Scientist: This site on a bacterial molybdenum cofactor carrier mixes charged side chains with aromatic and aliphatic ones on a mostly helical surface. How does a minibinder cover the greasy parts without stranding a charge away from water?

The target is: MIATIRSGGQSGVDRGALDAARAADIPVAGWCPAGGWAEDHPAPPGLLAEYPELTETPSSGTRQRTGWNVRDSDISLILTAPGGTSPGTDLTVGFARHWQRPHLVLDASAWDRSNMTVVVHDVSEWLRQQGSGLVVNVAGPRASEWAGAYAASYRLVTGILEAGAR

The starting binder is: MSRKLSKKEKKRLKKLEKKLKKILNGFIKEVENNNYSAKEIKKVLKKAEKDLEKFVKKHKSKGLPELEVIADILMVALEDKAAEKQ

In silico complex, binder last:
Amino acid sequence: MIATIRSGGQSGVDRGALDAARAADIPVAGWCPAGGWAEDHPAPPGLLAEYPELTETPSSGTRQRTGWNVRDSDISLILTAPGGTSPGTDLTVGFARHWQRPHLVLDASAWDRSNMTVVVHDVSEWLRQQGSGLVVNVAGPRASEWAGAYAASYRLVTGILEAGAR
Amino acid sequence: MSRKLSKKEKKRLKKLEKKLKKILNGFIKEVENNNYSAKEIKKVLKKAEKDLEKFVKKHKSKGLPELEVIADILMVALEDKAAEKQ
């Protein structure tokens, strides 16, 4: 069971996770850069105009919000883009290892209609093994890095929240 | 996404990581051993970020992108330690 979905509020994976959690009435939270910067909301208050649940880090850069979202979560789900590395993916994995937080790296480029039920089942089973009342960080590429990022995240998070509905 | 590293690359990265940790530990000790104001802490963090950036650039992180990730993690760890002193 998931108690909170956390992300940085950036376009793509971050945003899909927050929107899926809201649609499921699951609390959202997260750190974002000072000023609320996201690539689709570059000027302050940035993403905070739409996602006031998030809190600004002291830094306006992205590395601190990435690290603090991992630090302040029980686990991280980390989605990867097709055909390229996200600069944030390696950083998120590095932080998870640094703070010894359980995490999954999920090849979202491989997801389609035929396997999504199995993906949701496998992730949900892994989550069950981690505990109950989890604070889950969701990280992955921006919309500019992968056009499918938002939908992939939304679909995954919707599925795992439905599977855990109690 | 982590790439597969050769044995030579792993050995070099481990050596460089130790050097980065030594730099960071110096700043951690400075923060721990002094009763710094918020302004003084900000100066330490700025100096630390500059020193880590110089180290990464000197060792051609272009060929070992993992070094920059390690430096970023260590910088955030220092920021956490500094926040605890507040």

Colleague: All the structures and binding outcomes I describe are computed, not measured. At the start, the binder lays its third helix across the site, with further contacts from E49 on its second helix and S2 in its opening loop.

Scientist: The first candidate is L24A/A77M. Binder L24, on the first helix, has no steady target contact, while A77, on the third, grazes target H98. Would it bind more strongly or more weakly?

Colleague: More strongly, the prediction suggests, so it becomes the parent, the design that further swaps build on. M77 packs against H98, and A24 makes no contact. The longer side chain plausibly fills a gap, though the two swaps aren't separated.

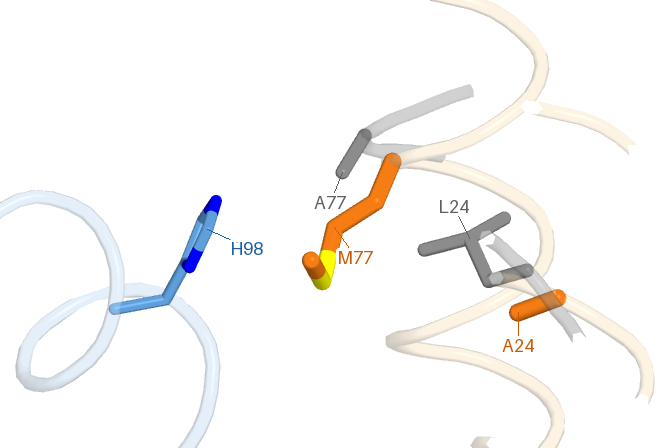
L24A/A77M is shown near target H98, with old side chains gray, new ones orange and target residues blue. Only one of the repeated predictions is pictured each time, with dashes for its possible hydrogen bonds; the text goes by what most predictions agree on, which may be fewer bonds.

Scientist: On the binder's third helix, D72 packs against target R63 and forms a salt bridge with it, while D80 hydrogen-bonds to target W68 and pairs with target R71. Does D72I/D80E outperform the parent?

Colleague: No, it is predicted to do far worse, and no reliable binding pose emerges. Isoleucine cannot answer arginine's charge, which is a likely cause, although E80 may contribute.

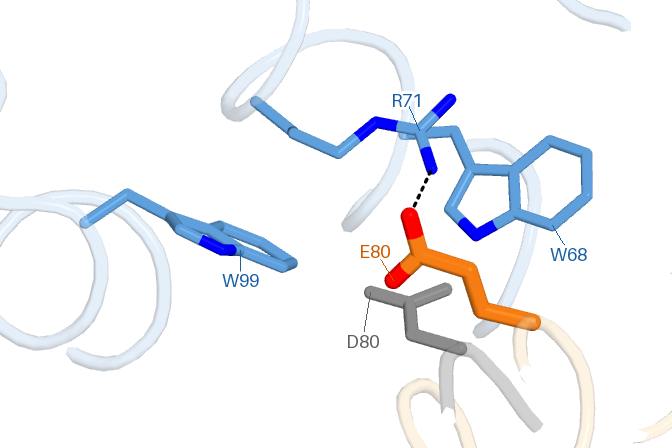
D80E is shown with target W68, R71 and W99.

Scientist: Neither K29, on the binder's first helix, nor A83, on its third, steadily touches the target. Would K29E/A83L compromise the hold?

Colleague: Unlikely; the predicted hold tightens greatly, and this is the new parent. L83 rests against target W68, while E29 makes no contact. Leucine covering an aromatic ring is the likelier explanation, and the gain comes even though binder D80 loses its salt bridge to target R71.

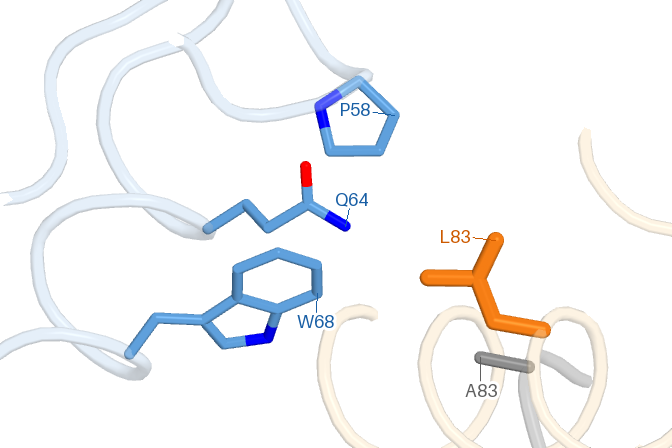
A83L is shown with target P58, Q64 and W68.

Scientist: I28M/D72E changes a first-helix residue with no target contact and lengthens the acid paired with target R63. Stronger or weaker?

Colleague: Neither; predicted binding is about equivalent, so the parent stays. M28 makes no contact, and E72 keeps the salt bridge without the packing. Preserving the charge may be enough here.

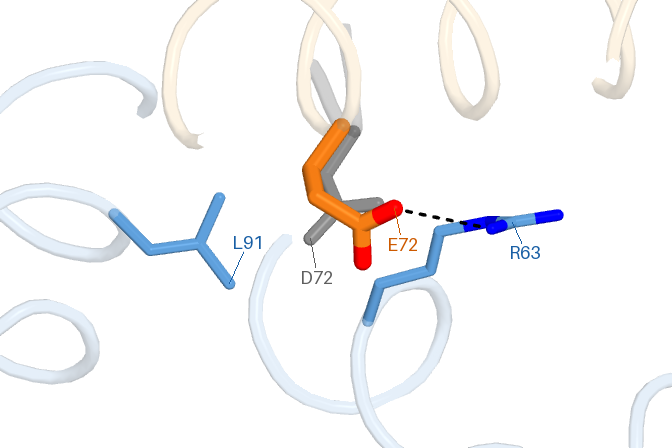
D72E is shown with target R63 and L91.

Scientist: E32D/D72E makes the same swap beside target R63, now with one at binder E32, also on the first helix and out of contact. Is it fair to say this beats the parent?

Colleague: No, its computed performance is on par, and it isn't kept. D32 stays off the target and E72 again bridges to R63, which suggests that either acid can serve.

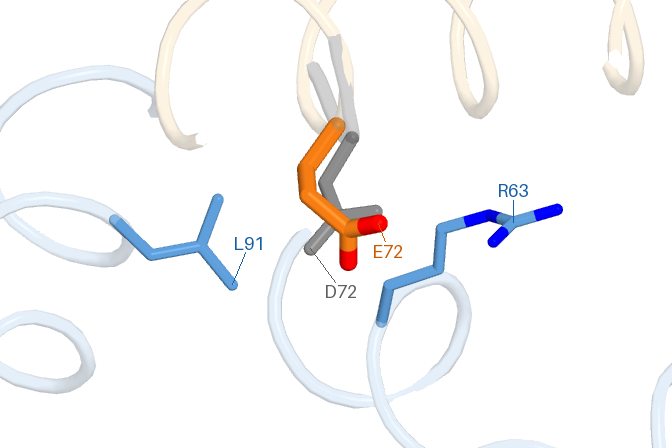
Target R63 and L91 are drawn around D72E.

Scientist: Binder E49 also forms a salt bridge with target R63, and M75, on the third helix, lies against that arginine. Would E49W/M75Q loosen the hold?

Colleague: Yes, severely, in the prediction. Q75 still packs against R63, but W49 has no steady contact, and a bridge from binder E79 to R63 disappears too. Stripping acidic partners from the arginine probably accounts for some of the loss.

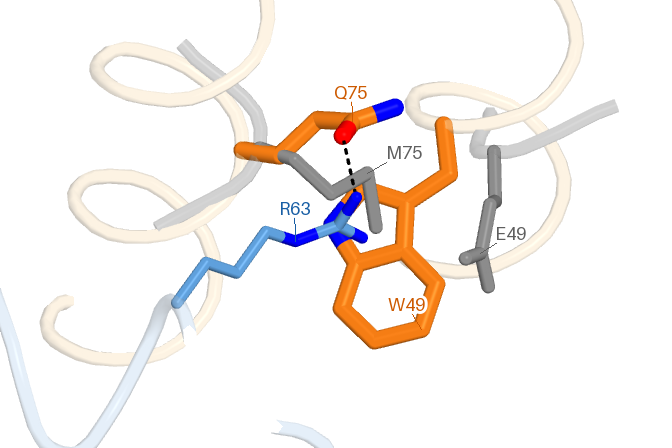
E49W/M75Q is shown with target R63.

Scientist: Binder I73, on the third helix, sits against target G94 and F95. If it changes along with M75, the neighbor of target R63, is I73M/M75W stronger or weaker?

Colleague: Much weaker, as modelled. M73 keeps both contacts and reaches target H98, and W75 still lies against R63. Binder V76 and D80 gain packing against target Q64 and W68 respectively, while binder E79 loses its bridge to R63. These contacts don't readily explain so large a drop.

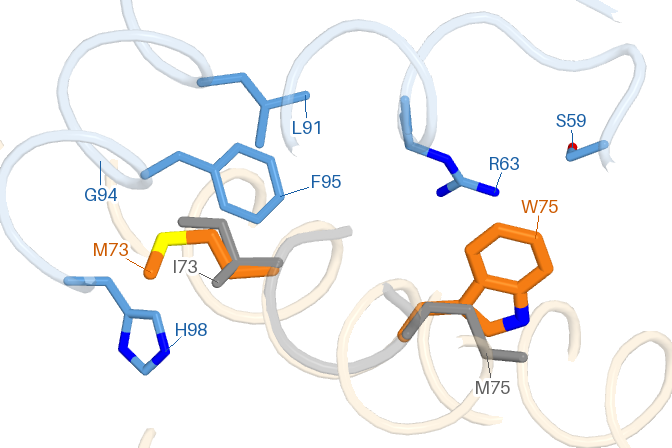
I73M/M75W is shown with target R63, G94, F95 and H98.

Scientist: E49D/D72I shortens one acid paired with target R63 and makes another hydrophobic. Does it outperform the parent?

Colleague: No, it is predicted to fall far short, with no dependable placement on the target. I72 cannot form a salt bridge, and D49 may be too short to keep its own.

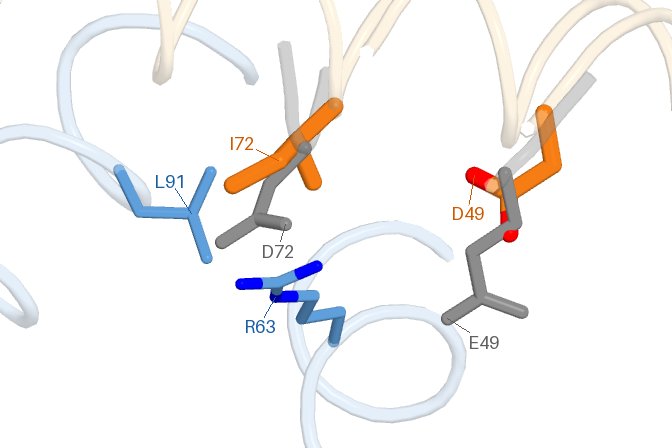
E49D/D72I is shown with target R63 and L91.

Scientist: On the third helix, binder V69 nestles against target D90 and L91, one turn from where I73 meets target G94 and F95. Would V69F/I73L compromise the hold?

Colleague: Very likely; predicted binding is far worse, and the pose is uncertain. Both original residues are branched close to the backbone. A bulky ring and a shifted branch may fit poorly against the target helix, but I can't apportion the blame.

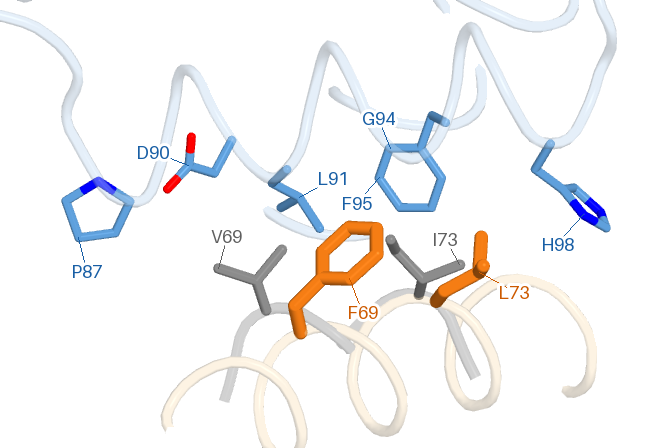
V69F/I73L is shown with target D90, L91, G94 and F95.

Scientist: Binder S2 hydrogen-bonds to target T85 and D90 and also packs against T85. Would S2L/D72W, which replaces an acid at target R63 as well, be stronger or weaker?

Colleague: Far weaker, by the prediction. L2 lies against target T85 and V93, and W72 against target R63 and L91. However, the hydrogen bonds and salt bridge are gone, as are the contacts of binder M75 and E79 with R63. Greasy contact apparently fails to replace the polar pairings.

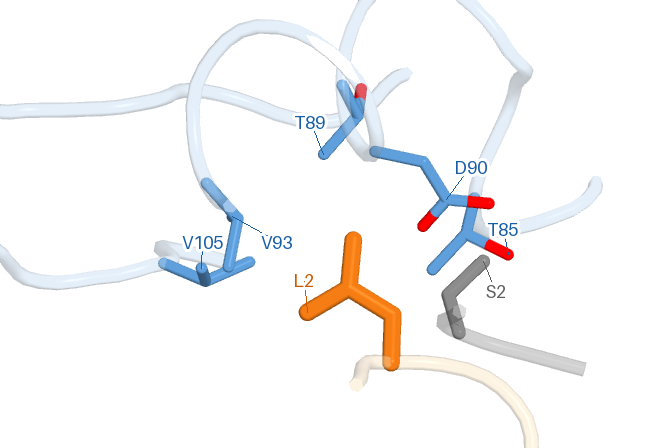
S2L is shown with target T85, D90 and V93.

Scientist: Binder N35 sits in a loop with no target contact, and D80 hydrogen-bonds to target W68. Is it correct that N35D/D80N outperforms the parent?

Colleague: Yes, it is predicted to bind better, and it becomes the parent. D35 makes no contact, N80 keeps the hydrogen bond, and binder E79 trades its bridge to target R63 for a hydrogen bond to target Q64. With the pairing to target R71 already gone, a neutral amide may be easier to seat beside tryptophan than a charge, though D35 could matter too.

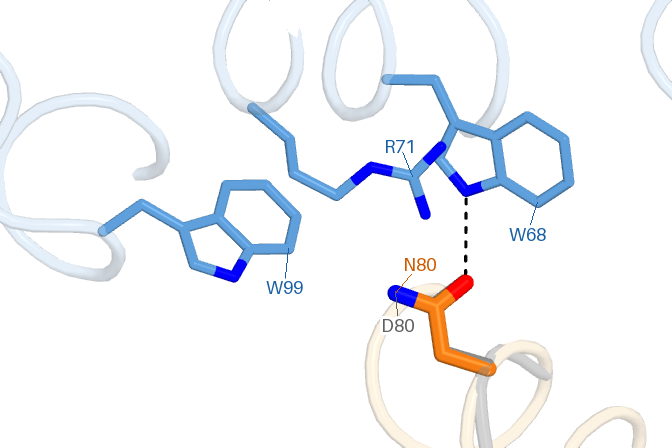
D80N is shown with target W68, R71 and W99.

Scientist: E17R/D72F reverses a first-helix charge that has no target contact and puts a ring in place of the aspartate at target R63. Would the hold suffer?

Colleague: Yes, it is expected to suffer badly, and the binder finds no convincing pose. An aromatic ring can stack on arginine, but here that seems a poor substitute for an acid. R17 may add to the damage.

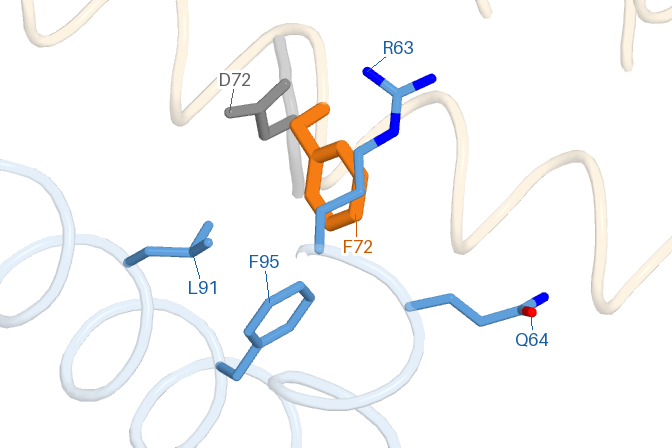
D72F is laid onto the parent's pose, with target R63, Q64, L91 and F95.

Scientist: D72M/E79Q neutralizes two third-helix acids, the partners of target R63 and Q64 respectively. Stronger or weaker?

Colleague: Much weaker in the prediction, with a placement too uncertain to read contacts from. Glutamine can still hydrogen-bond, but neither new residue offers a negative charge, which probably matters near R63.

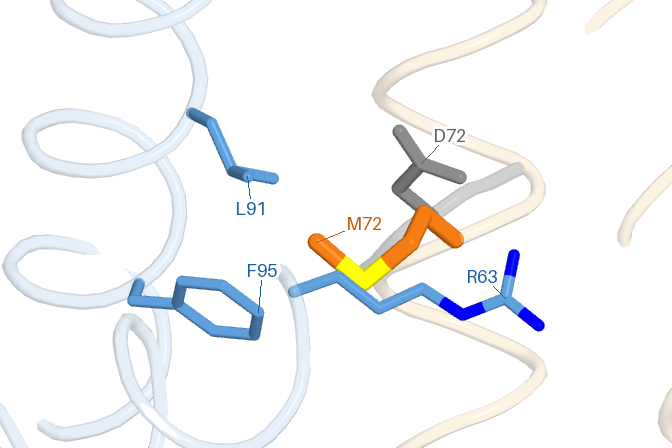
D72M is overlaid on the parent's pose, with target R63, L91 and F95.

Scientist: L45M/N80D changes a second-helix residue with no target contact and returns the partner of target W68 to aspartate. Does it beat the parent?

Colleague: No, its predicted binding is worse. M45 makes no contact, D80 keeps the hydrogen bond, and binder E79 switches from target Q64 back to R63. That mirrors the earlier change and supports asparagine at 80, although each comparison includes a second swap.

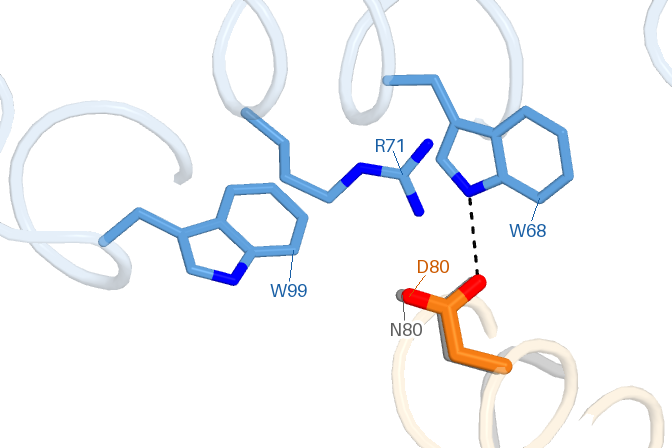
N80D is shown with target W68, R71 and W99.

Scientist: S2A/I73Y alters the serine that packs against target T85 and hydrogen-bonds to target D90, plus the isoleucine over target G94 and F95. Would it compromise the hold?

Colleague: Yes, the modelled hold is far poorer. Y73 keeps that packing and adds contact and a hydrogen bond with target H98. Binder V69 reaches target P87, and binder E79 regains target R63. Yet A2 only brushes T85 and D90. Lost serine bonds or tyrosine's bulk could outweigh the additions.

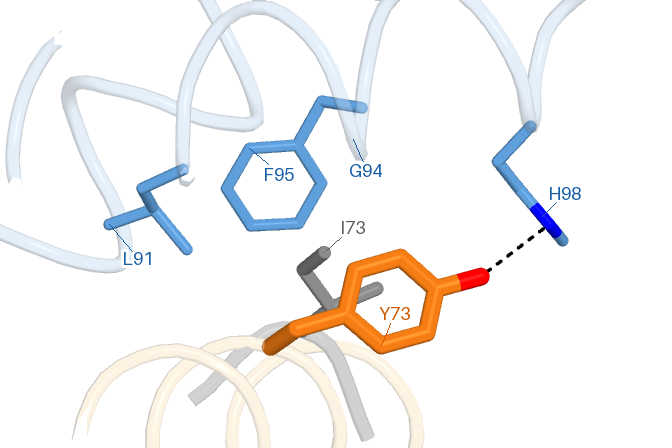
I73Y is shown with target L91, G94, F95 and H98.

Scientist: Binder V76, on the third helix, is tucked against target R63, Q64 and F95, and binder E79 hydrogen-bonds to that same Q64. Is V76A/E79D stronger or weaker?

Colleague: Far weaker, as computed, and without a trustworthy pose. Alanine may leave a hollow where valine sits, and aspartate may not reach Q64.

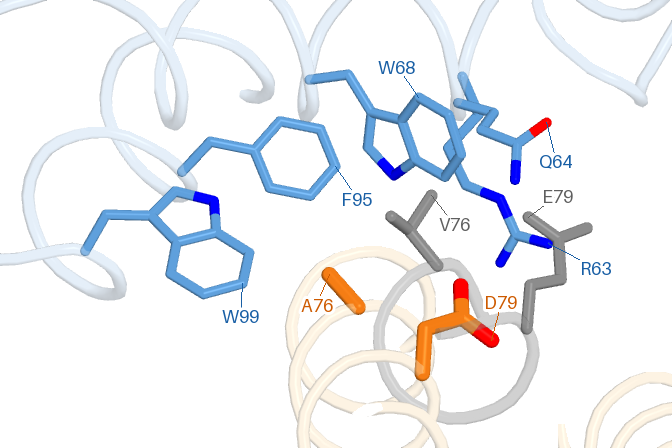
V76A/E79D is shown with target R63, Q64, W68 and F95.

Scientist: S2K/E79Q replaces the serine at target T85 and D90 and the acid at target Q64. Does it outperform the parent?

Colleague: No, it is predicted to underperform by a wide margin. Q79 keeps the bond to Q64, but K2 merely skims T85 and forms no bridge to D90. Binder E49 also loses its bridge to target R63. Either lost polar link might be responsible.

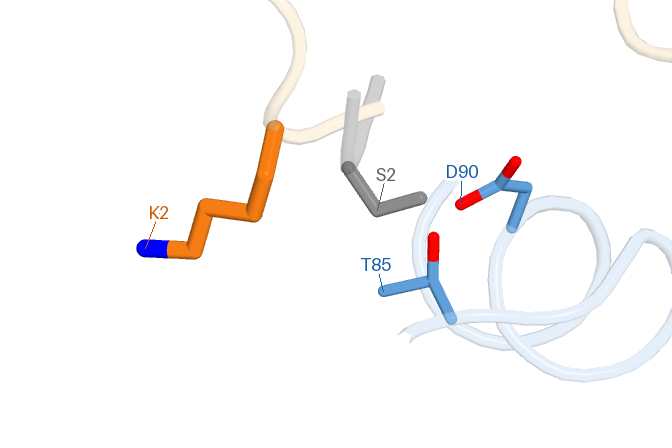
S2K is shown with target T85 and D90.

Scientist: V76S/E79K puts a small polar residue where valine meets target R63, Q64 and F95, and reverses the charge of Q64's hydrogen-bond partner. Would that weaken the hold?

Colleague: Yes, greatly, according to the prediction, which settles on no clear pose. Serine probably covers F95 poorly, and lysine may be repelled by R63.

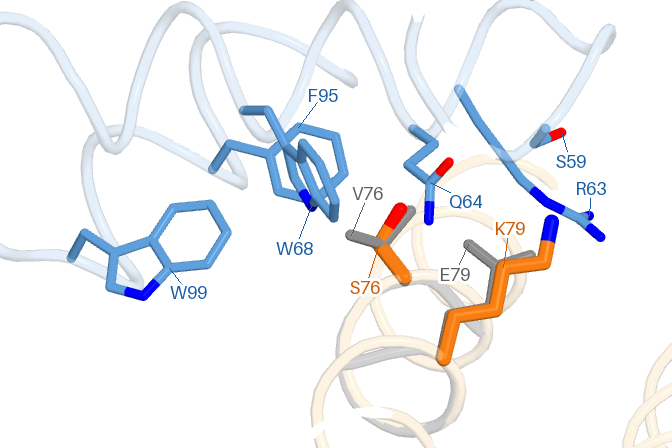
V76S/E79K is laid onto the parent's pose, with target R63, Q64, W68 and F95.

Scientist: Which design comes out best overall?

Colleague: The one carrying L24A/K29E/N35D/A77M/D80N/A83L. It is predicted to bind far better than the start, with a confidently modelled interface.

Its sequence is: MSRKLSKKEKKRLKKLEKKLKKIANGFIEEVENNDYSAKEIKKVLKKAEKDLEKFVKKHKSKGLPELEVIADILMVMLENKALEKQ

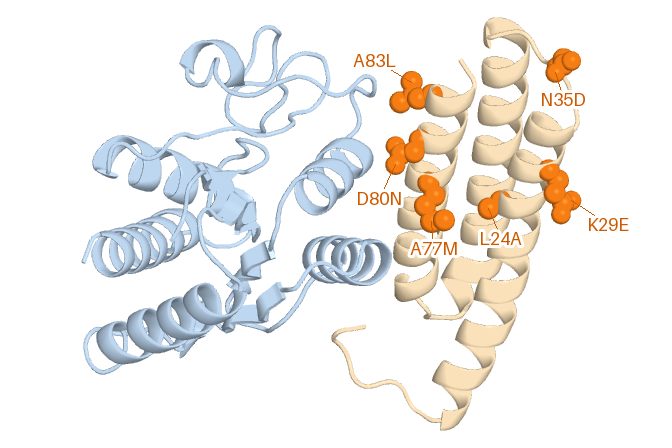
The final complex is shown with the target pale blue, the binder pale orange and side chains that differ from the start as orange spheres.

Scientist: So what does this target want from a binder?

Colleague: The predictions favor acids around target R63, supplied by binder E49 and either aspartate or glutamate at 72, with M75 packing alongside. Every candidate with a hydrophobic residue at 72 fares far worse, though each carries another swap too.

They also favor compact, branched side chains at binder V69, I73 and V76, covering the target surface around L91, G94 and F95. Further along, larger hydrophobic residues seem useful, with binder M77 against target H98 and binder L83 against target W68. The preferred hydrogen bonds run from binder S2, E79 and a neutral N80 to target D90, Q64 and W68, respectively.

As far as paired swaps can show, the predictions argue against removing the acids at 49 and 72, replacing S2, reshaping 69, 73 or 75, and shrinking 76. Extra contacts alone are a poor guide, since several candidates gain them and are still expected to bind much more weakly.